Biochemist: The target is an aldolase from the Rhizobium/Agrobacterium group: MYALRERGRALEDKFAYDQSFQFRAEARRNKLMGLWAASLLGVADADGYVQDLVSFTLDDKTLHDIATKLRHDFDAAGIAVTDEQLQAKMHDLLIEVVKEMQTA

The starting nanobody, numbered sequentially along its chain, is: EVQLVESGGGLVKPGGSLRLSCAASGFTSSIKAMAWFRQAPGKEREFVSAIIMSDITFYADSVKGRFTISRDNAKNSLYLQMNSLRAEDTAVYYCAAGRRIPDEYPDPSEYSYWGQGTLVTVSS

Folding the sequences together gives this model.
């Protein structure tokens, strides 16, 4: 039972680490999406915009898709960003965040 | 192991323009953010502008619409185009760089590498 118990604990630790890593990466990616959007929108209070955006994505799991919120804000401001550009940016920023976390 | 060298400072009349450059060398592929700060005599160092990931830009309110930050990754260079210069823009301008994407881009502590500065004097 010793080897099975140690193997079971190793799998649980790796699973917990993988879930924590993914959550932290996505959370940081969402903050960077907010900074990117704040820059394009030219908002007066970039930190406030980012905090509001992050709070929005955490408060409602059924509506927490950051792309939907940003689509609305860009459309309201007349900023020409397509859904394809939005998805590409989300992917690119996640890649950079993962690189950053792996070198930390 | 990142070295930053500013250039382009000088004396200019009010309403004039200058373009500052900052050449980066060393482990430059790890740079995630670059910024300009300035310090006038007897005053605290203040944030001027930042560029994060080459396309996310911010400006201090006092320079919005007059200054433009840009980065050329191929040349490992940062630029600050300064237009409509005023006497209050007189300061030593510092280039700064960080290996991490900053949480607080106007905070100097987010940047690990600094140049020696280039003097900009705006005087009639």
């Amino acid at each position: 039972m010793y080897a099975l118990r140690e193997r079971g604990r190793a799998l649980e630790d790796k699973f917990a680490y993988d879930q924590s890593f993914q959550f932290r990466a996505e959370a940081r990616r969402n903050k960077l999406m907010g900074l990117w959007a704040a820059s394009l929108l030219g908002v007066a209070d970039a930190d406030g915009y980012v905090q509001d955006l992050v709070s929005f994505t955490l408060d409602d799991k059924t509506l927490h898709d950051i792309a939907t919120k940003l689509r609305h804000d860009f459309d309201a401001a007349g900023i020409a960003v397509t859904d394809e550009q939005l998805q590409a940016k989300m992917h690119d920023l996640l890649i950079e965040v993962v690189k950053e976390m792996q070198t930390a | 192991e990142v070295q930053l060298v500013e250039s382009g400072g000088g004396l200019v009349k009010p309403g004039g323009s200058l373009r500052l450059s900052c050449a980066a060398s060393g482990f430059t592929s790890s740079i995630k953010a670059m910024a300009w700060f300035r310090q006038a005599p007897g005053k605290e160092r203040e944030f001027v502008s930042a560029i994060i990931m080459s396309d996310i830009t911010f400006y201090a309110d006092s320079v919005k619409g007059r200054f433009t930050i840009s980065r050329d990754n191929a040349k490992n260079s940062l630029y600050l185009q300064m237009n409509s210069l005023r006497a209050e823009d007189t300061a030593v301008y510092y280039c700064a760089a960080g290996r991490r994407i900053p949480d607080e881009y106007p905070d100097p502590s987010e940047y690990s590498y600094w140049g020696q500065g280039t003097l900009v004097t705006v005087s009639s």

Structural biologist: The structures and binding changes discussed here are all computed, not measured.

Biochemist: Is the nanobody a worse binder after F58Y?

Structural biologist: No, it is predicted to bind about the same, so the parent sequence stays. In CDR2, F58 rests against target L35, A38, S39 and A46. Tyrosine lies against A46 and D47 instead, hydrogen-bonding to D47. Binder Y105 also gains a bond to D47, while binder T57 loses its backbone bond to S39, so gains and losses may cancel.

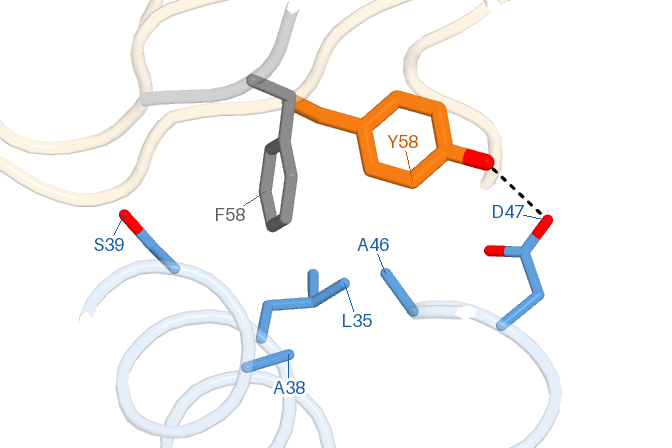
F58Y, with the old side chain gray, the new one orange, and target L35, A38, S39, A46 and D47 blue. Dashes in these pictures mark polar contacts in a single prediction; the text follows the consensus of the predictions, so the two can differ.

Biochemist: Is the M53L variant predicted to be the better binder here?

Structural biologist: Yes, predicted better, and it becomes the parent sequence. Both side chains at this CDR2 position lean on target E96, so the contacts alone don't explain the gain. Leucine is less flexible and may cost less to hold in place.

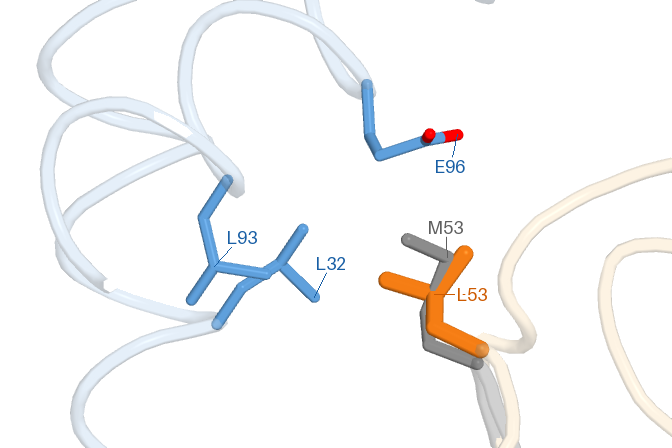
M53L beside target L32, L93 and E96.

Biochemist: Tell me if T57I compromises binding.

Structural biologist: It doesn't; it strengthens predicted binding and is carried forward. This CDR2 residue keeps its backbone hydrogen bond to target S39 and gives up the one from the threonine hydroxyl. That hydroxyl seems dispensable, though the contacts don't show why isoleucine does better.

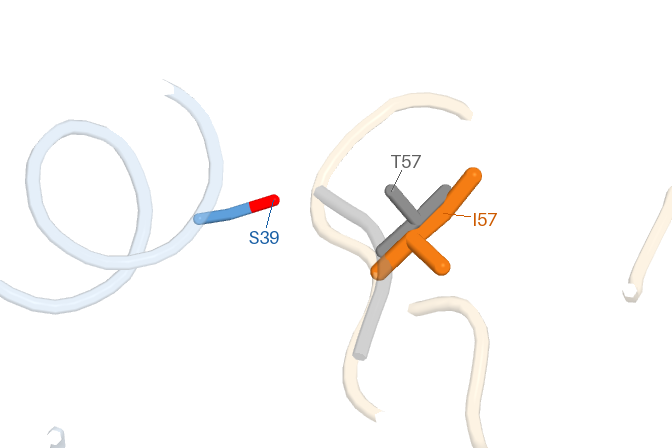
T57I beside target S39.

Biochemist: I'm tempted to drop F58W from the panel. Would that mean missing a better binder?

Structural biologist: No, drop it; predicted binding declines. Tryptophan keeps the phenylalanine's contacts and adds a hydrogen bond to the backbone of target L35, while binder E104 gains a salt bridge to target K31. The larger ring may be awkward to accommodate, a cost those added contacts wouldn't reveal.

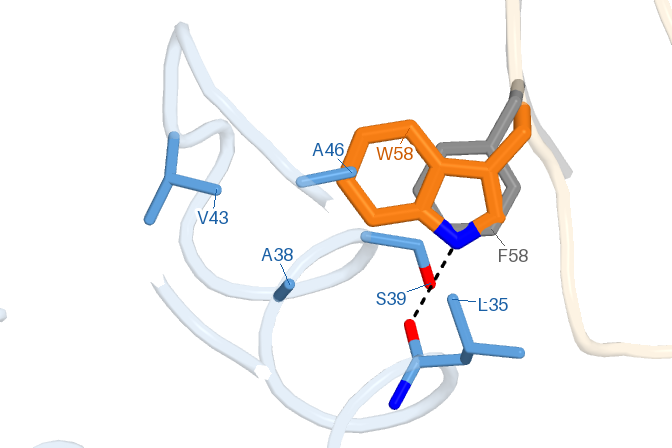
F58W with target L35, A38, S39, V43 and A46.

Biochemist: Would the I101V variant be a stronger or a weaker candidate?

Structural biologist: Weaker, by the prediction, so I101 stays. This CDR3 residue makes backbone hydrogen bonds to target R28 and E100 and nestles against L32 and E100. Valine keeps the bonds and the L32 contact but no longer packs against E100, which suggests it is too short.

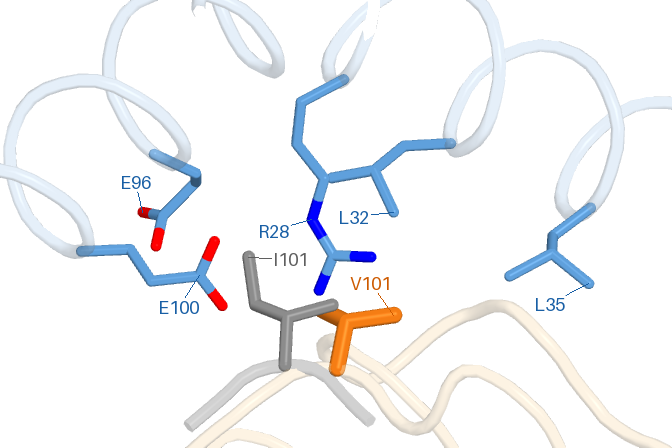
I101V with target R28, L32, L35, E96 and E100.

Biochemist: Is the nanobody a worse binder after K32I than the parent sequence is?

Structural biologist: Yes, it is predicted to bind far worse. Binder K32, in CDR1, forms a salt bridge with target E96. Isoleucine has no charge to offer, and the variant can't be placed reliably on the target. I infer that this charge pair helps anchor the complex.

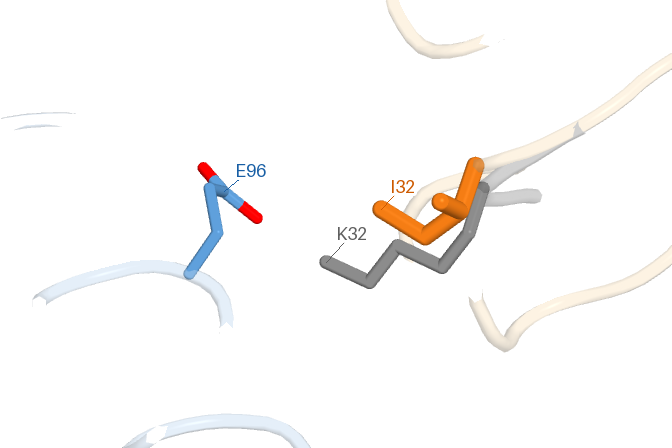
K32I laid onto the parent's pose, beside target E96.

Biochemist: Is Y105V predicted to give the better binder?

Structural biologist: No, predicted far worse. Y105, in CDR3, lies against target L35, whereas valine makes no lasting contact. Binder F58 also loses its packing against target A38 and S39, so the tyrosine ring may both cover the target's leucine and help seat CDR2.

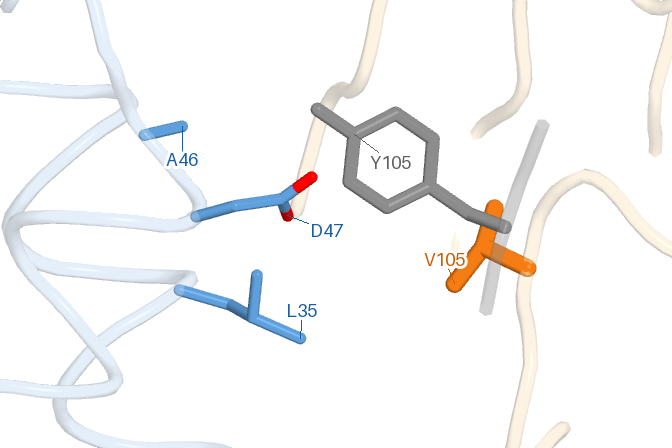
Y105V with target L35, A46 and D47.

Biochemist: Tell me if I101L compromises binding.

Structural biologist: No, predicted binding is intact, about level with the parent sequence, which keeps I101. Leucine preserves the backbone bonds to target R28 and E100 and the packing against L32 and E100. Taken with valine, this suggests that reach matters more here than where the side chain branches.

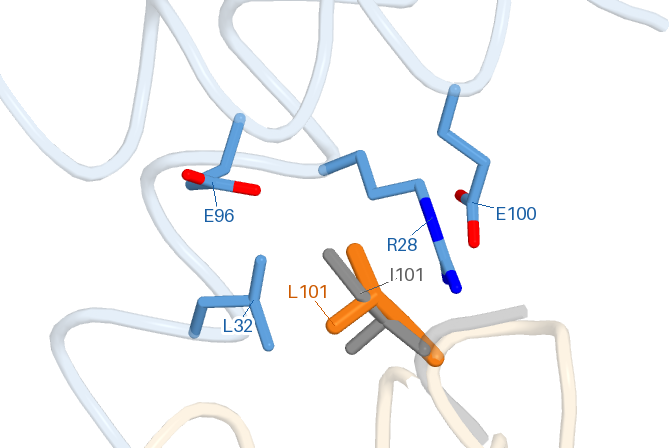
I101L with target R28, L32, E96 and E100.

Biochemist: If I drop I56Q from the panel, do I miss a better binder?

Structural biologist: No, drop it; computed binding falls steeply. I56, in CDR2, sits against target L35 and W36, a hydrophobic patch on a helix. With glutamine, no dependable binding arrangement emerges. Its polar amide would probably shed water there without finding good hydrogen-bond partners.

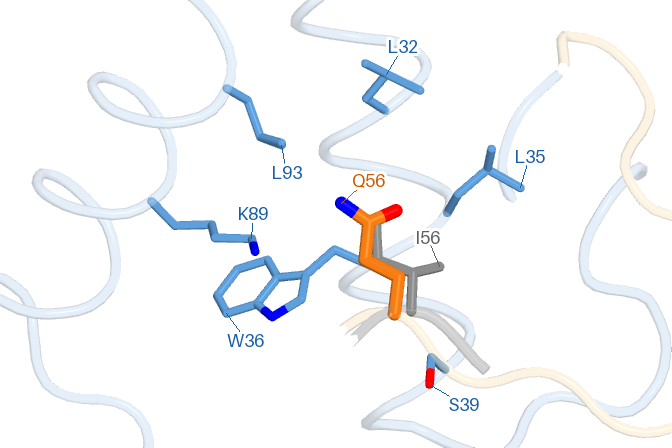
I56Q with target L32, L35, W36, S39, K89 and L93.

Biochemist: Would F58L make a stronger or a weaker candidate for binding the target?

Structural biologist: Stronger, as modelled, and it joins M53L+T57I in the parent sequence. Of the phenylalanine's target contacts, leucine keeps only L35. Elsewhere, binder R100 gains packing against target E100, binder I101 reaches target E96, and binder Y105 hydrogen-bonds to target D47. Binder E104 also no longer sits close to the like-charged D47.

A smaller side chain may let CDR3 settle better, which fits tyrosine being neutral and tryptophan worse. But F58Y shows most of the same CDR3 changes without a gain, so they can't be the whole explanation.

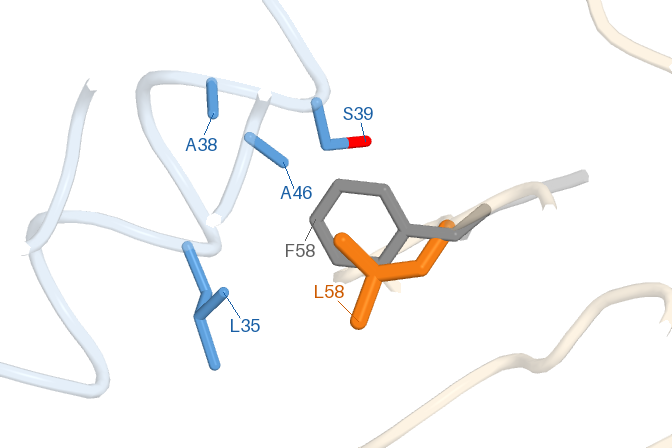
F58L with target L35, A38, S39 and A46.

Biochemist: Is the nanobody a worse binder after D55L than this parent sequence is?

Structural biologist: Yes, it is expected to bind far worse. D55, in CDR2, makes a salt bridge with target K89. Leucine is roughly similar in shape but uncharged, and the variant has no convincing placement on the target. That points to the carboxylate as the useful feature.

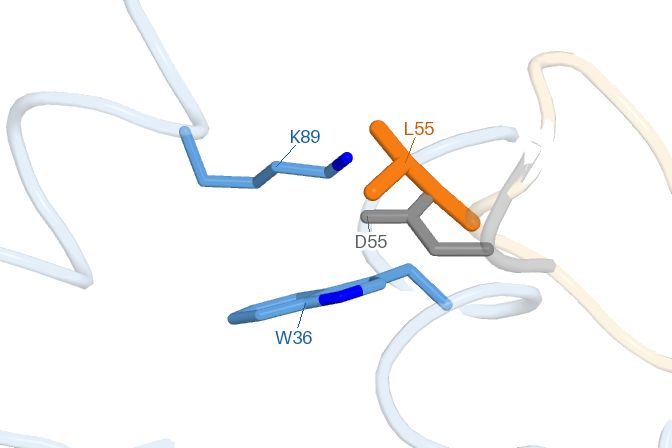
D55L laid onto the parent's pose, with target W36 and K89.

Biochemist: Is the D55Y variant predicted to be the better binder?

Structural biologist: No, predicted far worse than the parent sequence, and its position on the target is again uncertain. Tyrosine can hydrogen-bond, but it is bulky and lacks the charge that pairs with target K89. Both replacements argue for keeping aspartate.

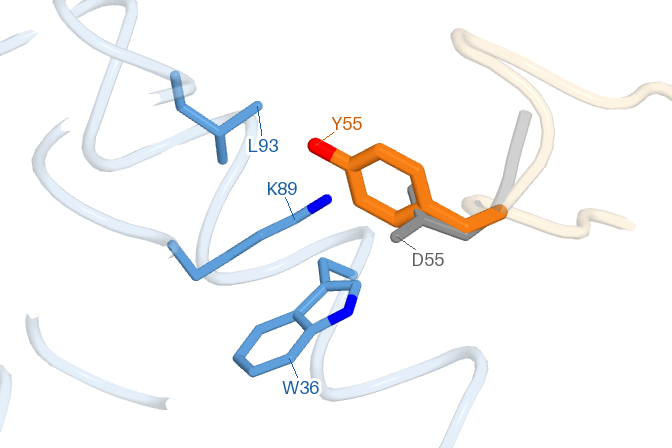
D55Y laid onto the parent's pose, with target W36, K89 and L93.

Biochemist: Tell me whether I56Y compromises binding.

Structural biologist: Yes, predicted binding is severely compromised. There is no trustworthy complex to inspect, but the ring may be too large for the place isoleucine occupies against target L35 and W36. Together with glutamine, it suggests this spot needs something both compact and nonpolar.

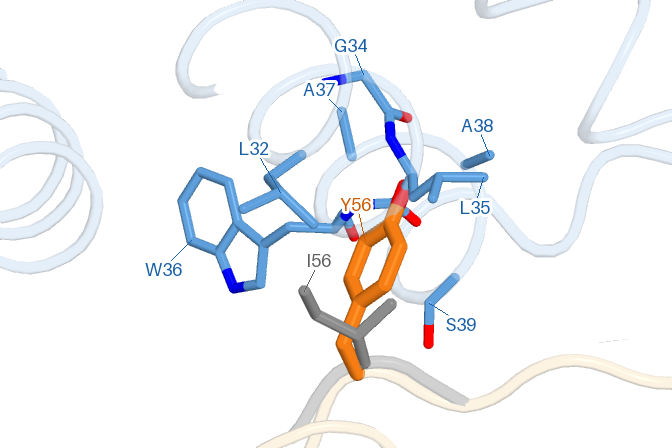
I56Y laid onto the parent's pose, with target residues including L32, L35, W36 and S39.

Biochemist: I'm tempted to leave out L53P. Would that mean missing a better binder?

Structural biologist: No, leave it out; modelled binding drops sharply. Leucine rests on target E96, while proline only grazes L93 and E96. Binder S54 and I56 pick up contacts, but binder D55 loses its salt bridge to target K89. Proline's constrained backbone probably reshapes CDR2 at that pair's expense.

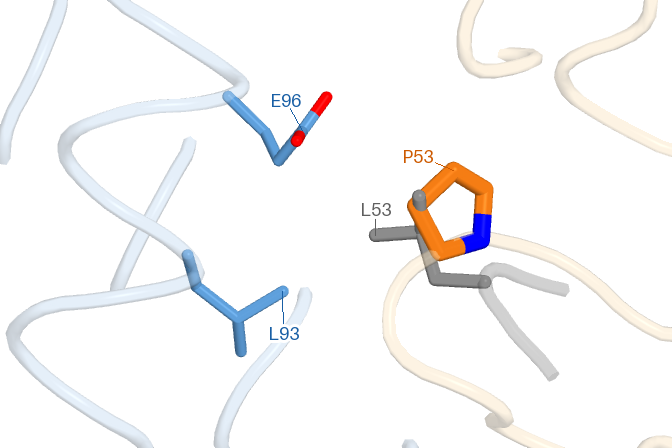
L53P beside target L93 and E96.

Biochemist: Would the I101N variant be a stronger or a weaker candidate?

Structural biologist: Much weaker, the prediction says. In the current parent sequence, I101 packs against target L32, E96 and E100, with a backbone bond to E100. Asparagine still meets L32 and hydrogen-bonds to E96, but loses its hold on E100. The new polar bond apparently can't replace the fit of a longer nonpolar side chain.

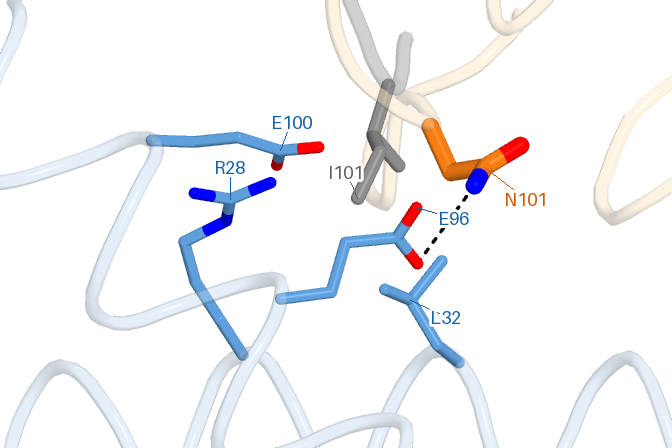
I101N with target R28, L32, E96 and E100.

Biochemist: Is the nanobody a worse binder after E104D?

Structural biologist: No, it is predicted to bind about the same, and the parent sequence stands. E104, in CDR3, only brushes target K31, and the shorter aspartate has no persistent contact. There seems to be little to lose by shortening it.

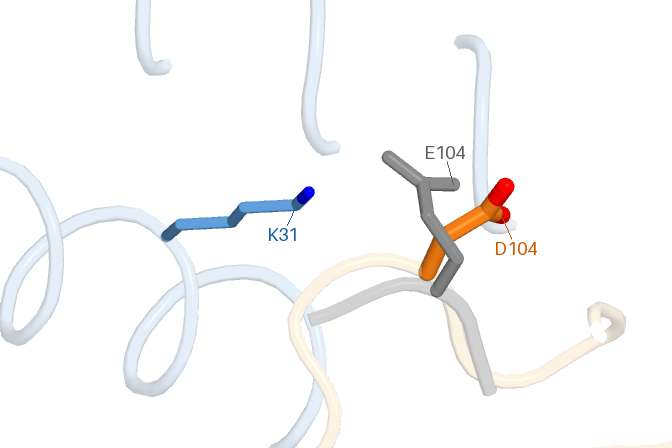
E104D beside target K31.

Biochemist: Which sequence comes out best overall?

Structural biologist: The one carrying M53L+T57I+F58L. It is predicted to bind far better than the start, with a confidently modelled interface: EVQLVESGGGLVKPGGSLRLSCAASGFTSSIKAMAWFRQAPGKEREFVSAIILSDIILYADSVKGRFTISRDNAKNSLYLQMNSLRAEDTAVYYCAAGRRIPDEYPDPSEYSYWGQGTLVTVSS

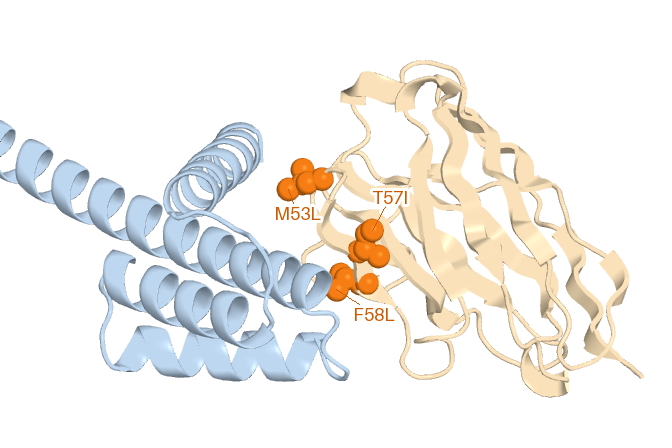
The whole final complex, with the target pale blue, the binder pale orange, and the M53L+T57I+F58L side chains as orange spheres.

Biochemist: So what does this target want from a binder?

Structural biologist: The predictions favor well-fitted aliphatic side chains supported by charge pairs. Binder K32 should stay positive for target E96, and binder D55 negative for target K89. Binder position 56 needs a compact hydrophobe against target L35 and W36, and position 101 needs isoleucine or leucine to span target L32 and E100. Binder Y105, which meets target D47 in the final complex, is worth keeping too. In CDR2, leucine is favored at 53 and 58 and isoleucine at 57, while CDR3 position 104 accepts either acid.

On the binder, the predictions argue against removing the charge at 32 or 55, proline at 53, glutamine or tyrosine at 56, tryptophan at 58, a shorter or polar side chain at 101, and valine in place of the ring at 105.